The binder covered a surface of a gammaproteobacterial deacetylase made up of a helix rich in hydrophobic side chains, the edge of a sheet and several loops, with arginines around the rim. The design was a helical minibinder of 75 residues. All structures and outcomes here were computed predictions, and none came from an assay.

Target sequence: MVSVHDVMPETLPRVERLLALLEAERVYPVTLLVIPGGAWDRTALARLRQWQQRGHELAGHGWHHRVGRYGGWYHRLHARLISRDVAEHLALDAEGIGALISRCHAWFGDQGLDAPELYVPPAWAMGRIARSALAELPFERYEYLSGVLSAESGLFAPVPMLGYEADTAARARAVRLWNRINRSRARARGWLRIGIHPQDLELRLAESLRQDLRGYRHHSRYAALTERRPDHDEGDGAGVTENVR

Starting binder sequence: SDDDERRRRRLLERIARLMNELDRRFAESDDDDERFFFETAFIQLEALAILVVAADDDQFDDIFRALRRIERALQ

Predicted starting complex, target first:
Amino acid sequence: MVSVHDVMPETLPRVERLLALLEAERVYPVTLLVIPGGAWDRTALARLRQWQQRGHELAGHGWHHRVGRYGGWYHRLHARLISRDVAEHLALDAEGIGALISRCHAWFGDQGLDAPELYVPPAWAMGRIARSALAELPFERYEYLSGVLSAESGLFAPVPMLGYEADTAARARAVRLWNRINRSRARARGWLRIGIHPQDLELRLAESLRQDLRGYRHHSRYAALTERRPDHDEGDGAGVTENVR
Amino acid sequence: SDDDERRRRRLLERIARLMNELDRRFAESDDDDERFFFETAFIQLEALAILVVAADDDQFDDIFRALRRIERALQ
Repeated sequence: MVSVHDVMPETLPRVERLLALLEAERVYPVTLLVIPGGAWDRTALARLRQWQQRGHELAGHGWHHRVGRYGGWYHRLHARLISRDVAEHLALDAEGIGALISRCHAWFGDQGLDAPELYVPPAWAMGRIARSALAELPFERYEYLSGVLSAESGLFAPVPMLGYEADTAARARAVRLWNRINRSRARARGWLRIGIHPQDLELRLAESLRQDLRGYRHHSRYAALTERRPDHDEGDGAGVTENVR
Repeated sequence: SDDDERRRRRLLERIARLMNELDRRFAESDDDDERFFFETAFIQLEALAILVVAADDDQFDDIFRALRRIERALQ
């Protein structure tokens, strides 16, 4: 799975260039994490509609995500674990989280877009909300840092993720090593997430990102992780035969 | 140094094993408070991994102690 983070009016020019490159490399479909709380005009919304019509996936991504503060990712993550001011959900109780998610979903229909099936909490921090409450909300799937939850079935698919946000040579070396470990973890899962920020092709891991995109040829929407139920009818016969041999 | 790179690799492999264990526990859990605890621990392990890959010699002991606290909390 390939996702592009921080899709908002300010990043659209970079997102457009990034998508053109991804499509030229045969990376399709792509999941676009859309932040509703910006200055979306009709031209910007028409871009989202065009991408959705081409078969790309839209996903909800909080409301007022303050993206410009992620320049030092490991520092921001550390502060997030101690402070709730960097992750929208961690400042809210369960009712507040539910209200935010519902507002995010409604925004797409209000803007004339097809409603997305996937929600991704800011900083991947879902916070304290029950799975039964998530099942009552309008999204079908939720992305955690560790993987993807189907709201209806409660099935959780662990999927490691690669990142490319590295603005120094030392950080690039560090992220490259951690990506190698996460590729190894992904082999046992059969799936891998590639998370891209709009600026990543301007940063130190741009070539590593291009190499990974060329190396992973099967791309899917997030639904593919959680829609396969092994057996409703008779199913075990075929699967057992293959497993024995 | 070779010793530092060896220690770095061992810490990262240990963190990855814990993250794999947390994946299993989070998926199998039927309790919301327990799942929130596992989500929190997973985020902390990811943060520690990032610190290990960037660590200088004098930082490994503090990172290891933080890792041990998480391990004890999971037992």

The binder's first helix ran from the target's Leu177, Trp178 and Ile181, past Arg185, to Tyr144 and Phe156. Its second helix began near target residues 127 to 131 and returned past Leu145 to Trp178. Each variant was made from the current lead, initially the starting design, and compared with it.

## Variant 1: Asp32→Glu and Ile50→Val

As a result of Asp32→Glu and Ile50→Val, predicted affinity toward the target was lost. The binder's Asp32, at the start of its second helix, had rested against the target's Ala130 and hydrogen-bonded to the backbone of Arg131. Glutamate, one carbon longer, bonded to the backbone of Ala130 instead and touched Ile129. Further along the helix, Val50 met the target's Trp73 and Tyr74, where isoleucine had made no lasting contact. The displaced hydrogen bond may have been the cost, but the two substitutions could not be separated. Neither was kept.

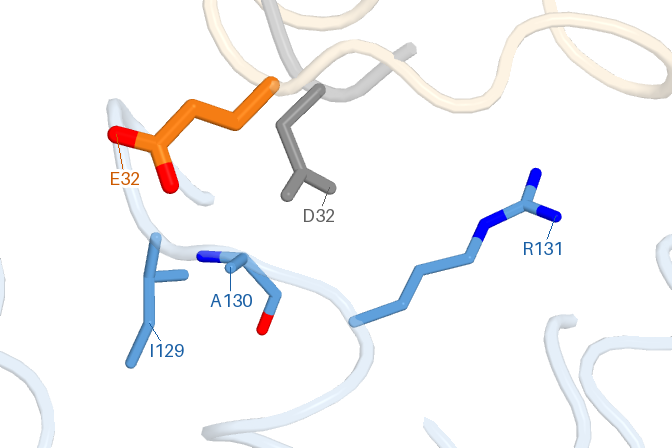
Asp32→Glu beside Ile129, Ala130 and Arg131, with the old side chain in gray, the new one in orange and the target's residues in blue. Each close-up shows one of several predicted models, with close polar atoms joined by dashes; the description keeps to bonds found in a majority of the models.

## Variant 2: Asn20→Ile and Asp32→Tyr

With Asn20→Ile and Asp32→Tyr introduced, the modelled affinity of the binder for the target fell sharply, and the binder could not be placed reliably. Asn20, on its first helix, had hydrogen-bonded to the target's Arg185, which an isoleucine side chain cannot do. Tyrosine put a large ring in place of the small carboxylate beside Arg131. Either change could have been responsible, and the starting design remained the current lead.

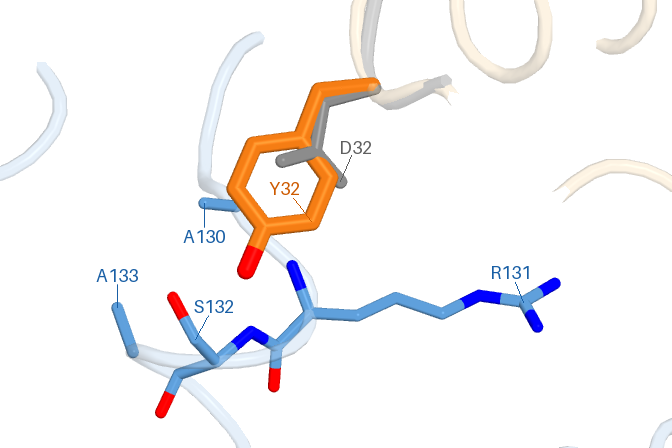
Asp32→Tyr, laid onto the earlier design's pose, near the target's Ala130, Arg131, Ser132 and Ala133.

## Variant 3: Asp33→Phe and Arg35→Leu

The Asp33→Phe, Arg35→Leu variant's predicted grip on the target was far looser than before, with no dependable binding arrangement. The binder's Asp33 had formed a salt bridge with the target's Arg128, while Arg35 had lain against Arg131 despite their shared positive charge. Hydrophobic replacements removed the attraction along with the apparent repulsion, and perhaps suited this charged rim poorly. Both were discarded.

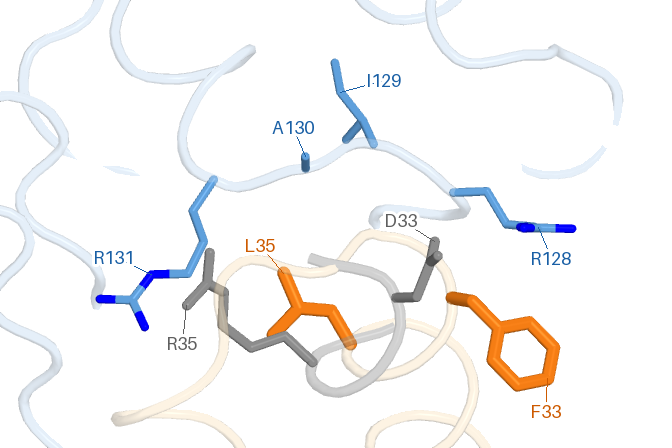
Asp33→Phe and Arg35→Leu, with the target's Arg128, Ile129, Ala130 and Arg131.

## Variant 4: Arg35→Glu and Glu46→Lys

The interaction between the target and the Arg35→Glu, Glu46→Lys variant was predicted to suffer badly, and its geometry was left uncertain. Glutamate at binder position 35 might in principle have paired with the target's Arg131. However, the binder's Glu46, in the middle of the second helix, had touched Leu145 and hydrogen-bonded to the target's Trp178. A tryptophan ring donates a hydrogen bond, and lysine cannot accept one. That was a plausible cause, although neither charge reversal was tested alone. The current lead stood.

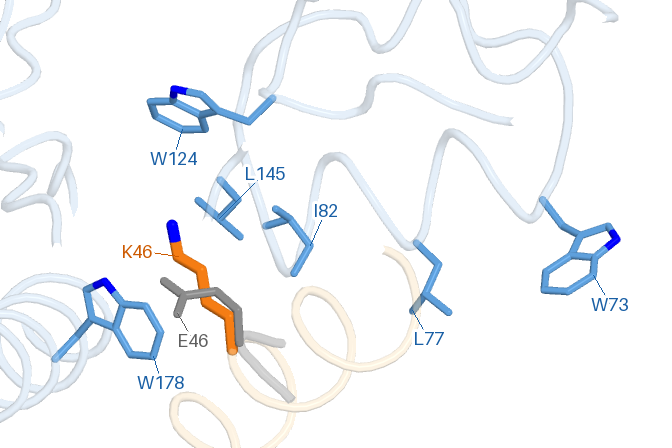
Glu46→Lys among target residues including Ile82, Trp124, Leu145 and Trp178.

## Variant 5: Asp32→Trp

As a result of Asp32→Trp, much of the computed affinity was lost, and no trustworthy placement emerged. This time the position changed alone, so the loss belonged to it. A bulky indole probably could not reproduce aspartate's close approach to the target's Ala130 or its hydrogen bond to the Arg131 backbone. Aspartate was retained.

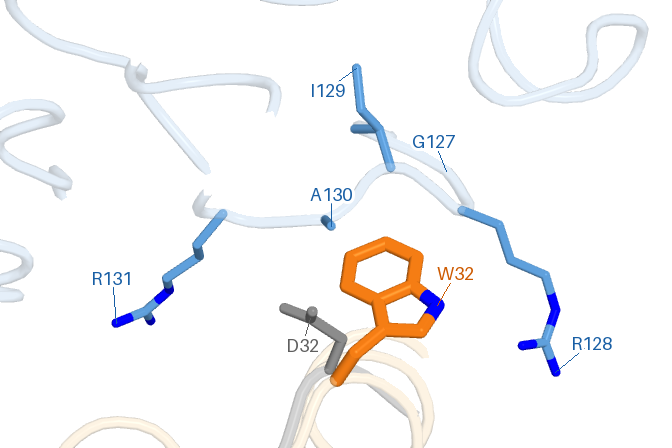
Asp32→Trp, laid onto the earlier design's pose, beside target residues Gly127 through Arg131.

## Variant 6: Phe26→Leu

With Phe26→Leu introduced, predicted affinity fell steeply, and the binder's position became doubtful. Phe26, near the end of the binder's first helix, had nestled against the target's Tyr144 and Phe156. Leucine is also hydrophobic, but it is smaller and has no flat face, which suggested that this aromatic patch needed a ring's size and shape. Phenylalanine stayed.

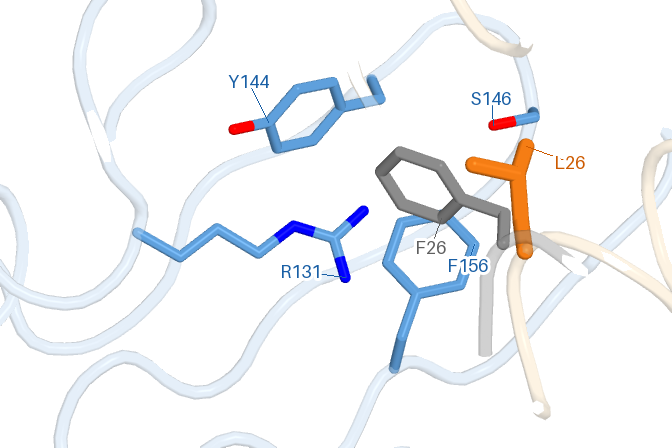
Phe26→Leu, with the target's Arg131, Tyr144, Ser146 and Phe156.

## Variant 7: Asp32→Ala and Ala49→Trp

The Asp32→Ala, Ala49→Trp variant's modelled grip was much looser than before, and the complex could not be modelled with confidence. Alanine lacked the carboxylate that had faced the target's Arg131. At binder position 49, a methyl group had sat directly against the target's Trp178, where a second tryptophan may not have fitted. The blame could not be divided, and both substitutions were dropped.

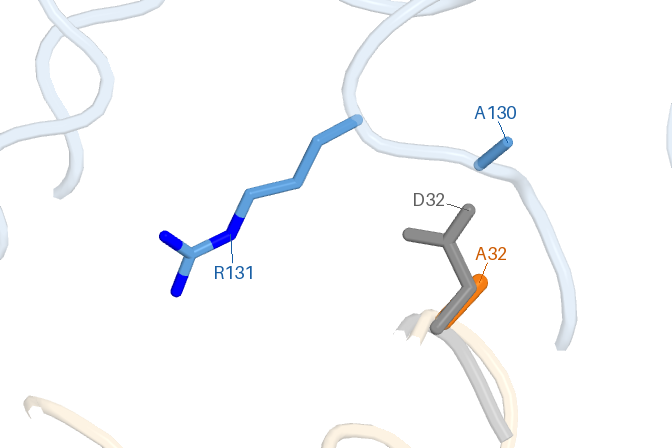
Asp32→Ala, laid onto the earlier design's pose, next to the target's Ala130 and Arg131.

## Variant 8: Asp23→Ser

The interaction between the target and the Asp23→Ser variant was predicted to benefit. On the binder's first helix, Asp23 had touched the target's Pro158 and formed salt bridges with Arg185 and Arg189. Serine kept the proline contact and gave up both bridges, so the contacts alone did not explain the gain. One possibility was that the bridges had not repaid the cost of stripping water from a carboxylate. This variant became the current lead.

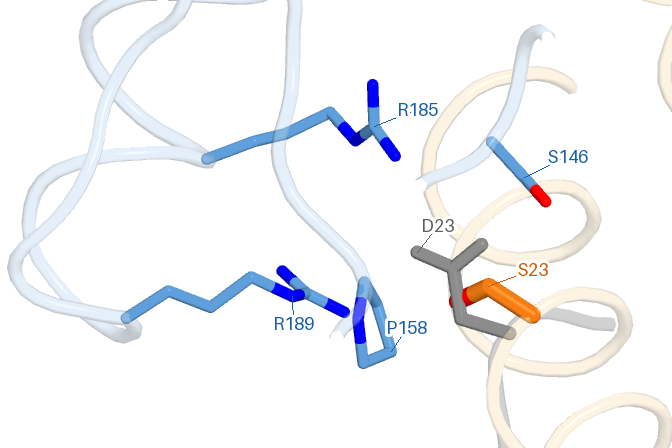
Asp23→Ser near the target's Ser146, Pro158, Arg185 and Arg189.

## Variant 9: Arg35→Phe

As a result of Arg35→Phe, a great deal of predicted affinity was lost. The ring still touched the target's Arg131, now without the like charge, and also reached Tyr144 and Phe156. Nearby, the binder's Phe26 met Ser146, Ser29 made a backbone hydrogen bond to Arg131, and Asp32 formed a salt bridge with that same arginine. Against these gains, the binder's Ala27 left Phe156. So large a decline was not evident from the contacts, a reminder that an interface with more of them need not be better. Arginine was kept.

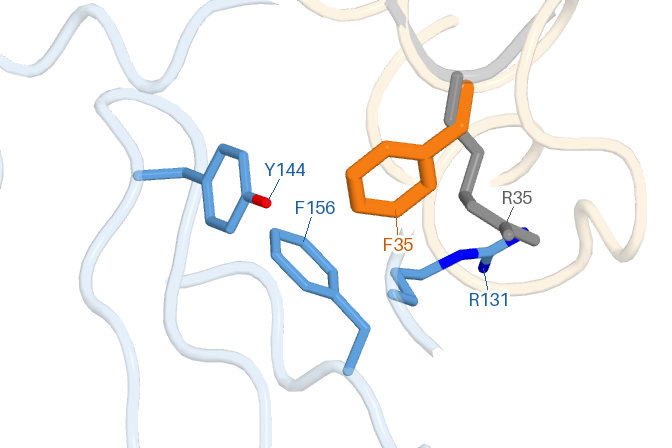
Arg35→Phe, with the target's Arg131, Tyr144 and Phe156.

## Variant 10: Arg35→Phe and Glu46→Gln

With Arg35→Phe and Glu46→Gln introduced, computed affinity fell a long way. The binder's Phe35 made the same contacts as in the preceding variant. Gln46 touched the target's Ile82 and Trp178, but lacked glutamate's hydrogen bond to Trp178 and its contact with Leu145. The binder also shifted, drawing its Leu12 away from Trp178 and Ile181, and its Phe26 away from Tyr144. Because Phe35 alone had already been very costly, glutamine's share was unclear. The current lead was unchanged.

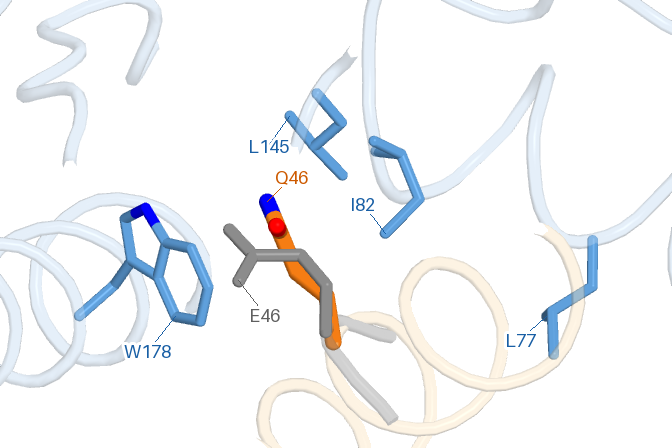
Glu46→Gln amid the target's Leu77, Ile82, Leu145 and Trp178.

## Variant 11: Val53→Gly

The Val53→Gly variant's predicted grip on the target was tighter than before. Valine, toward the end of the binder's second helix, had leaned on the target's Ala174 and Leu177. Glycine gave up that packing and made a backbone hydrogen bond to Arg173. In addition, the binder's Glu46 and Ala47 now reached Ile82, and its Ile50 reached Val175. Removing a branched side chain apparently let the helix settle closer, despite glycine's low helix propensity. Gly53 joined Ser23 in the current lead.

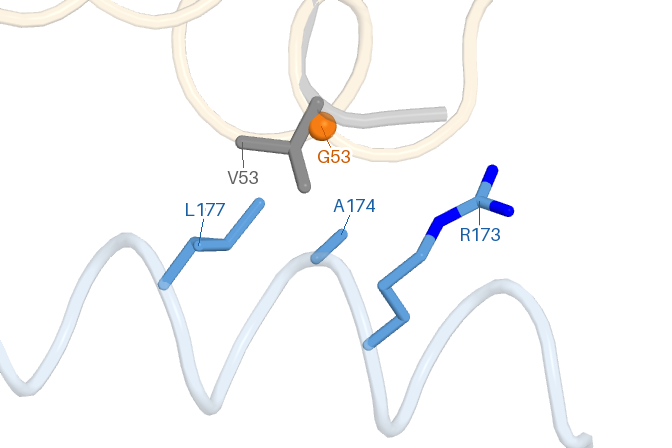
Val53→Gly beside the target's Arg173, Ala174 and Leu177.

## Variant 12: Phe36→Arg and Ala49→Ile

The modelled interaction between the target and the Phe36→Arg, Ala49→Ile variant suffered severely, leaving no credible docked structure. The binder's Phe36 had covered the target's Gly127 and Arg128, so arginine would have brought positive charge to an already positive loop. Isoleucine added bulk where Ala49 had met the target's Trp178. Both enlargements of position 49 had thus accompanied large losses, though neither was made alone. The pair was rejected.

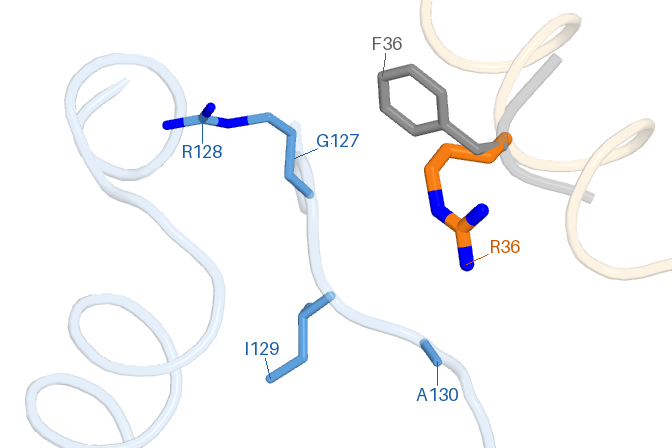
Phe36→Arg at the target's Gly127, Arg128, Ile129 and Ala130.

## Variant 13: Arg35→Phe

As a result of Arg35→Phe, now made alongside Ser23 and Gly53, predicted affinity was again lost by a wide margin. The ring met the target's Arg131, Tyr144 and Phe156 as before, while the binder's first helix changed partners. Ala16 gained Ile181, and Asn20 and Ser23 made new contacts with Arg185, but Ser23 left Pro158 and Leu12 left Trp178 and Ile181. The ring may have disturbed the seating of the neighbouring helix. Arg35 remained, having fared better than every replacement despite its like-charged neighbour.

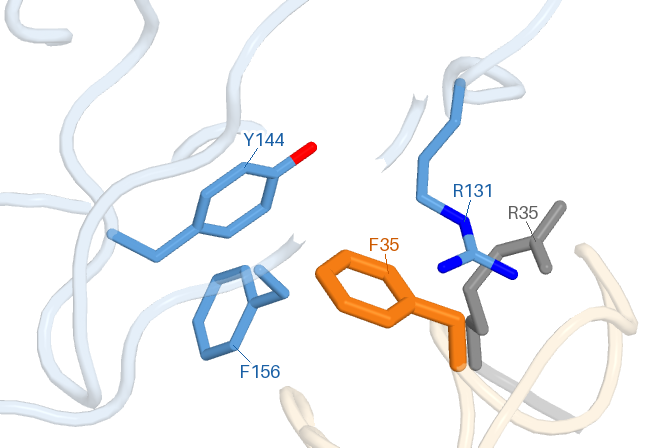
Arg35→Phe next to the target's Arg131, Tyr144 and Phe156.

## Variant 14: Glu46→Phe

With Glu46→Phe introduced, the expected affinity of the binder fell greatly. Phenylalanine still touched the target's Leu145 and Trp178, but lost Ile82 and could not accept the tryptophan's hydrogen bond. The binder's Leu12 and Ala49 also parted from Trp178, and its Ile50 from Val175. Together with the lysine and glutamine variants, this suggested that a carboxylate helped position the binder around Trp178, even in hydrophobic surroundings. Glutamate was retained.

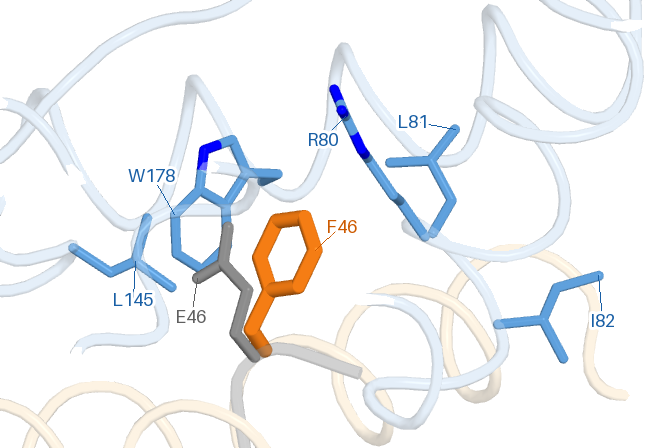
Glu46→Phe, with the target's Arg80, Leu81, Ile82, Leu145 and Trp178.

## Variant 15: Phe42→Tyr and Asp57→Pro

The Phe42→Tyr, Asp57→Pro variant's computed grip was tighter than before. On the binder's second helix, Tyr42 preserved phenylalanine's packing against the target's Leu145 and Ser146, and its hydroxyl added a hydrogen bond to Arg185. The binder's Ala16 also met Arg185, and its Glu39 bonded to the Ser146 backbone. Position 57, in the third helix, had no persistent target contact as either residue. Tyrosine offered the more direct explanation, but an effect of proline on the fold could not be excluded. Both were carried forward.

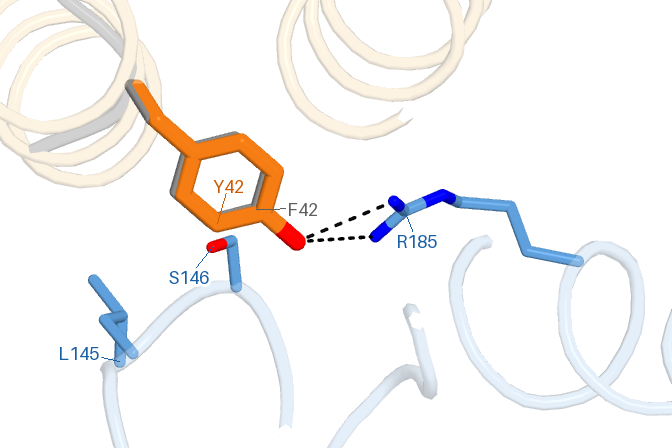
Phe42→Tyr, with the target's Leu145, Ser146 and Arg185.

## What the predictions favored

The best design overall combined Asp23→Ser, Phe42→Tyr, Val53→Gly and Asp57→Pro. It was predicted to bind far better than the starting design, with a confidently modelled interface.

Final binder sequence: SDDDERRRRRLLERIARLMNELSRRFAESDDDDERFFFETAYIQLEALAILVGAADPDQFDDIFRALRRIERALQ

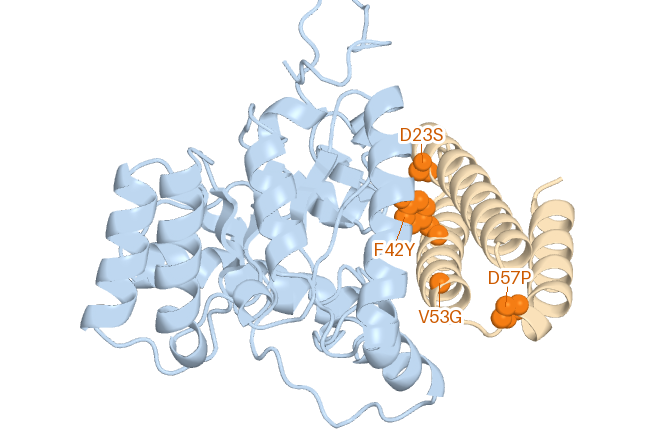
The whole final complex, with the target in pale blue, the binder in pale orange and the side chains that differ from the start as orange spheres.

The predictions favored surrounding the target's Trp178 with the binder's Leu12, Ile15, Met19 and Ile50, a small Ala49, and a hydrogen-bonding glutamate at position 46. They favored an aromatic ring at binder position 26 against Tyr144 and Phe156, and a short carboxylate at position 32 by the Arg131 backbone. Around the target's Arg185, the best design used neutral polar residues: Asn20, Ser23 and Tyr42. Glycine was preferred to valine at binder position 53. Asp33 and Phe36 stayed opposite the target's Arg128, although their replacements were tested only in pairs.

The predictions argued against replacing the binder's Asp32 or Glu46, shrinking Phe26, swapping Arg35 for an aromatic ring and, less certainly, enlarging Ala49. Throughout, they appeared to reward a close overall fit more than added hydrophobic bulk or simple charge matching.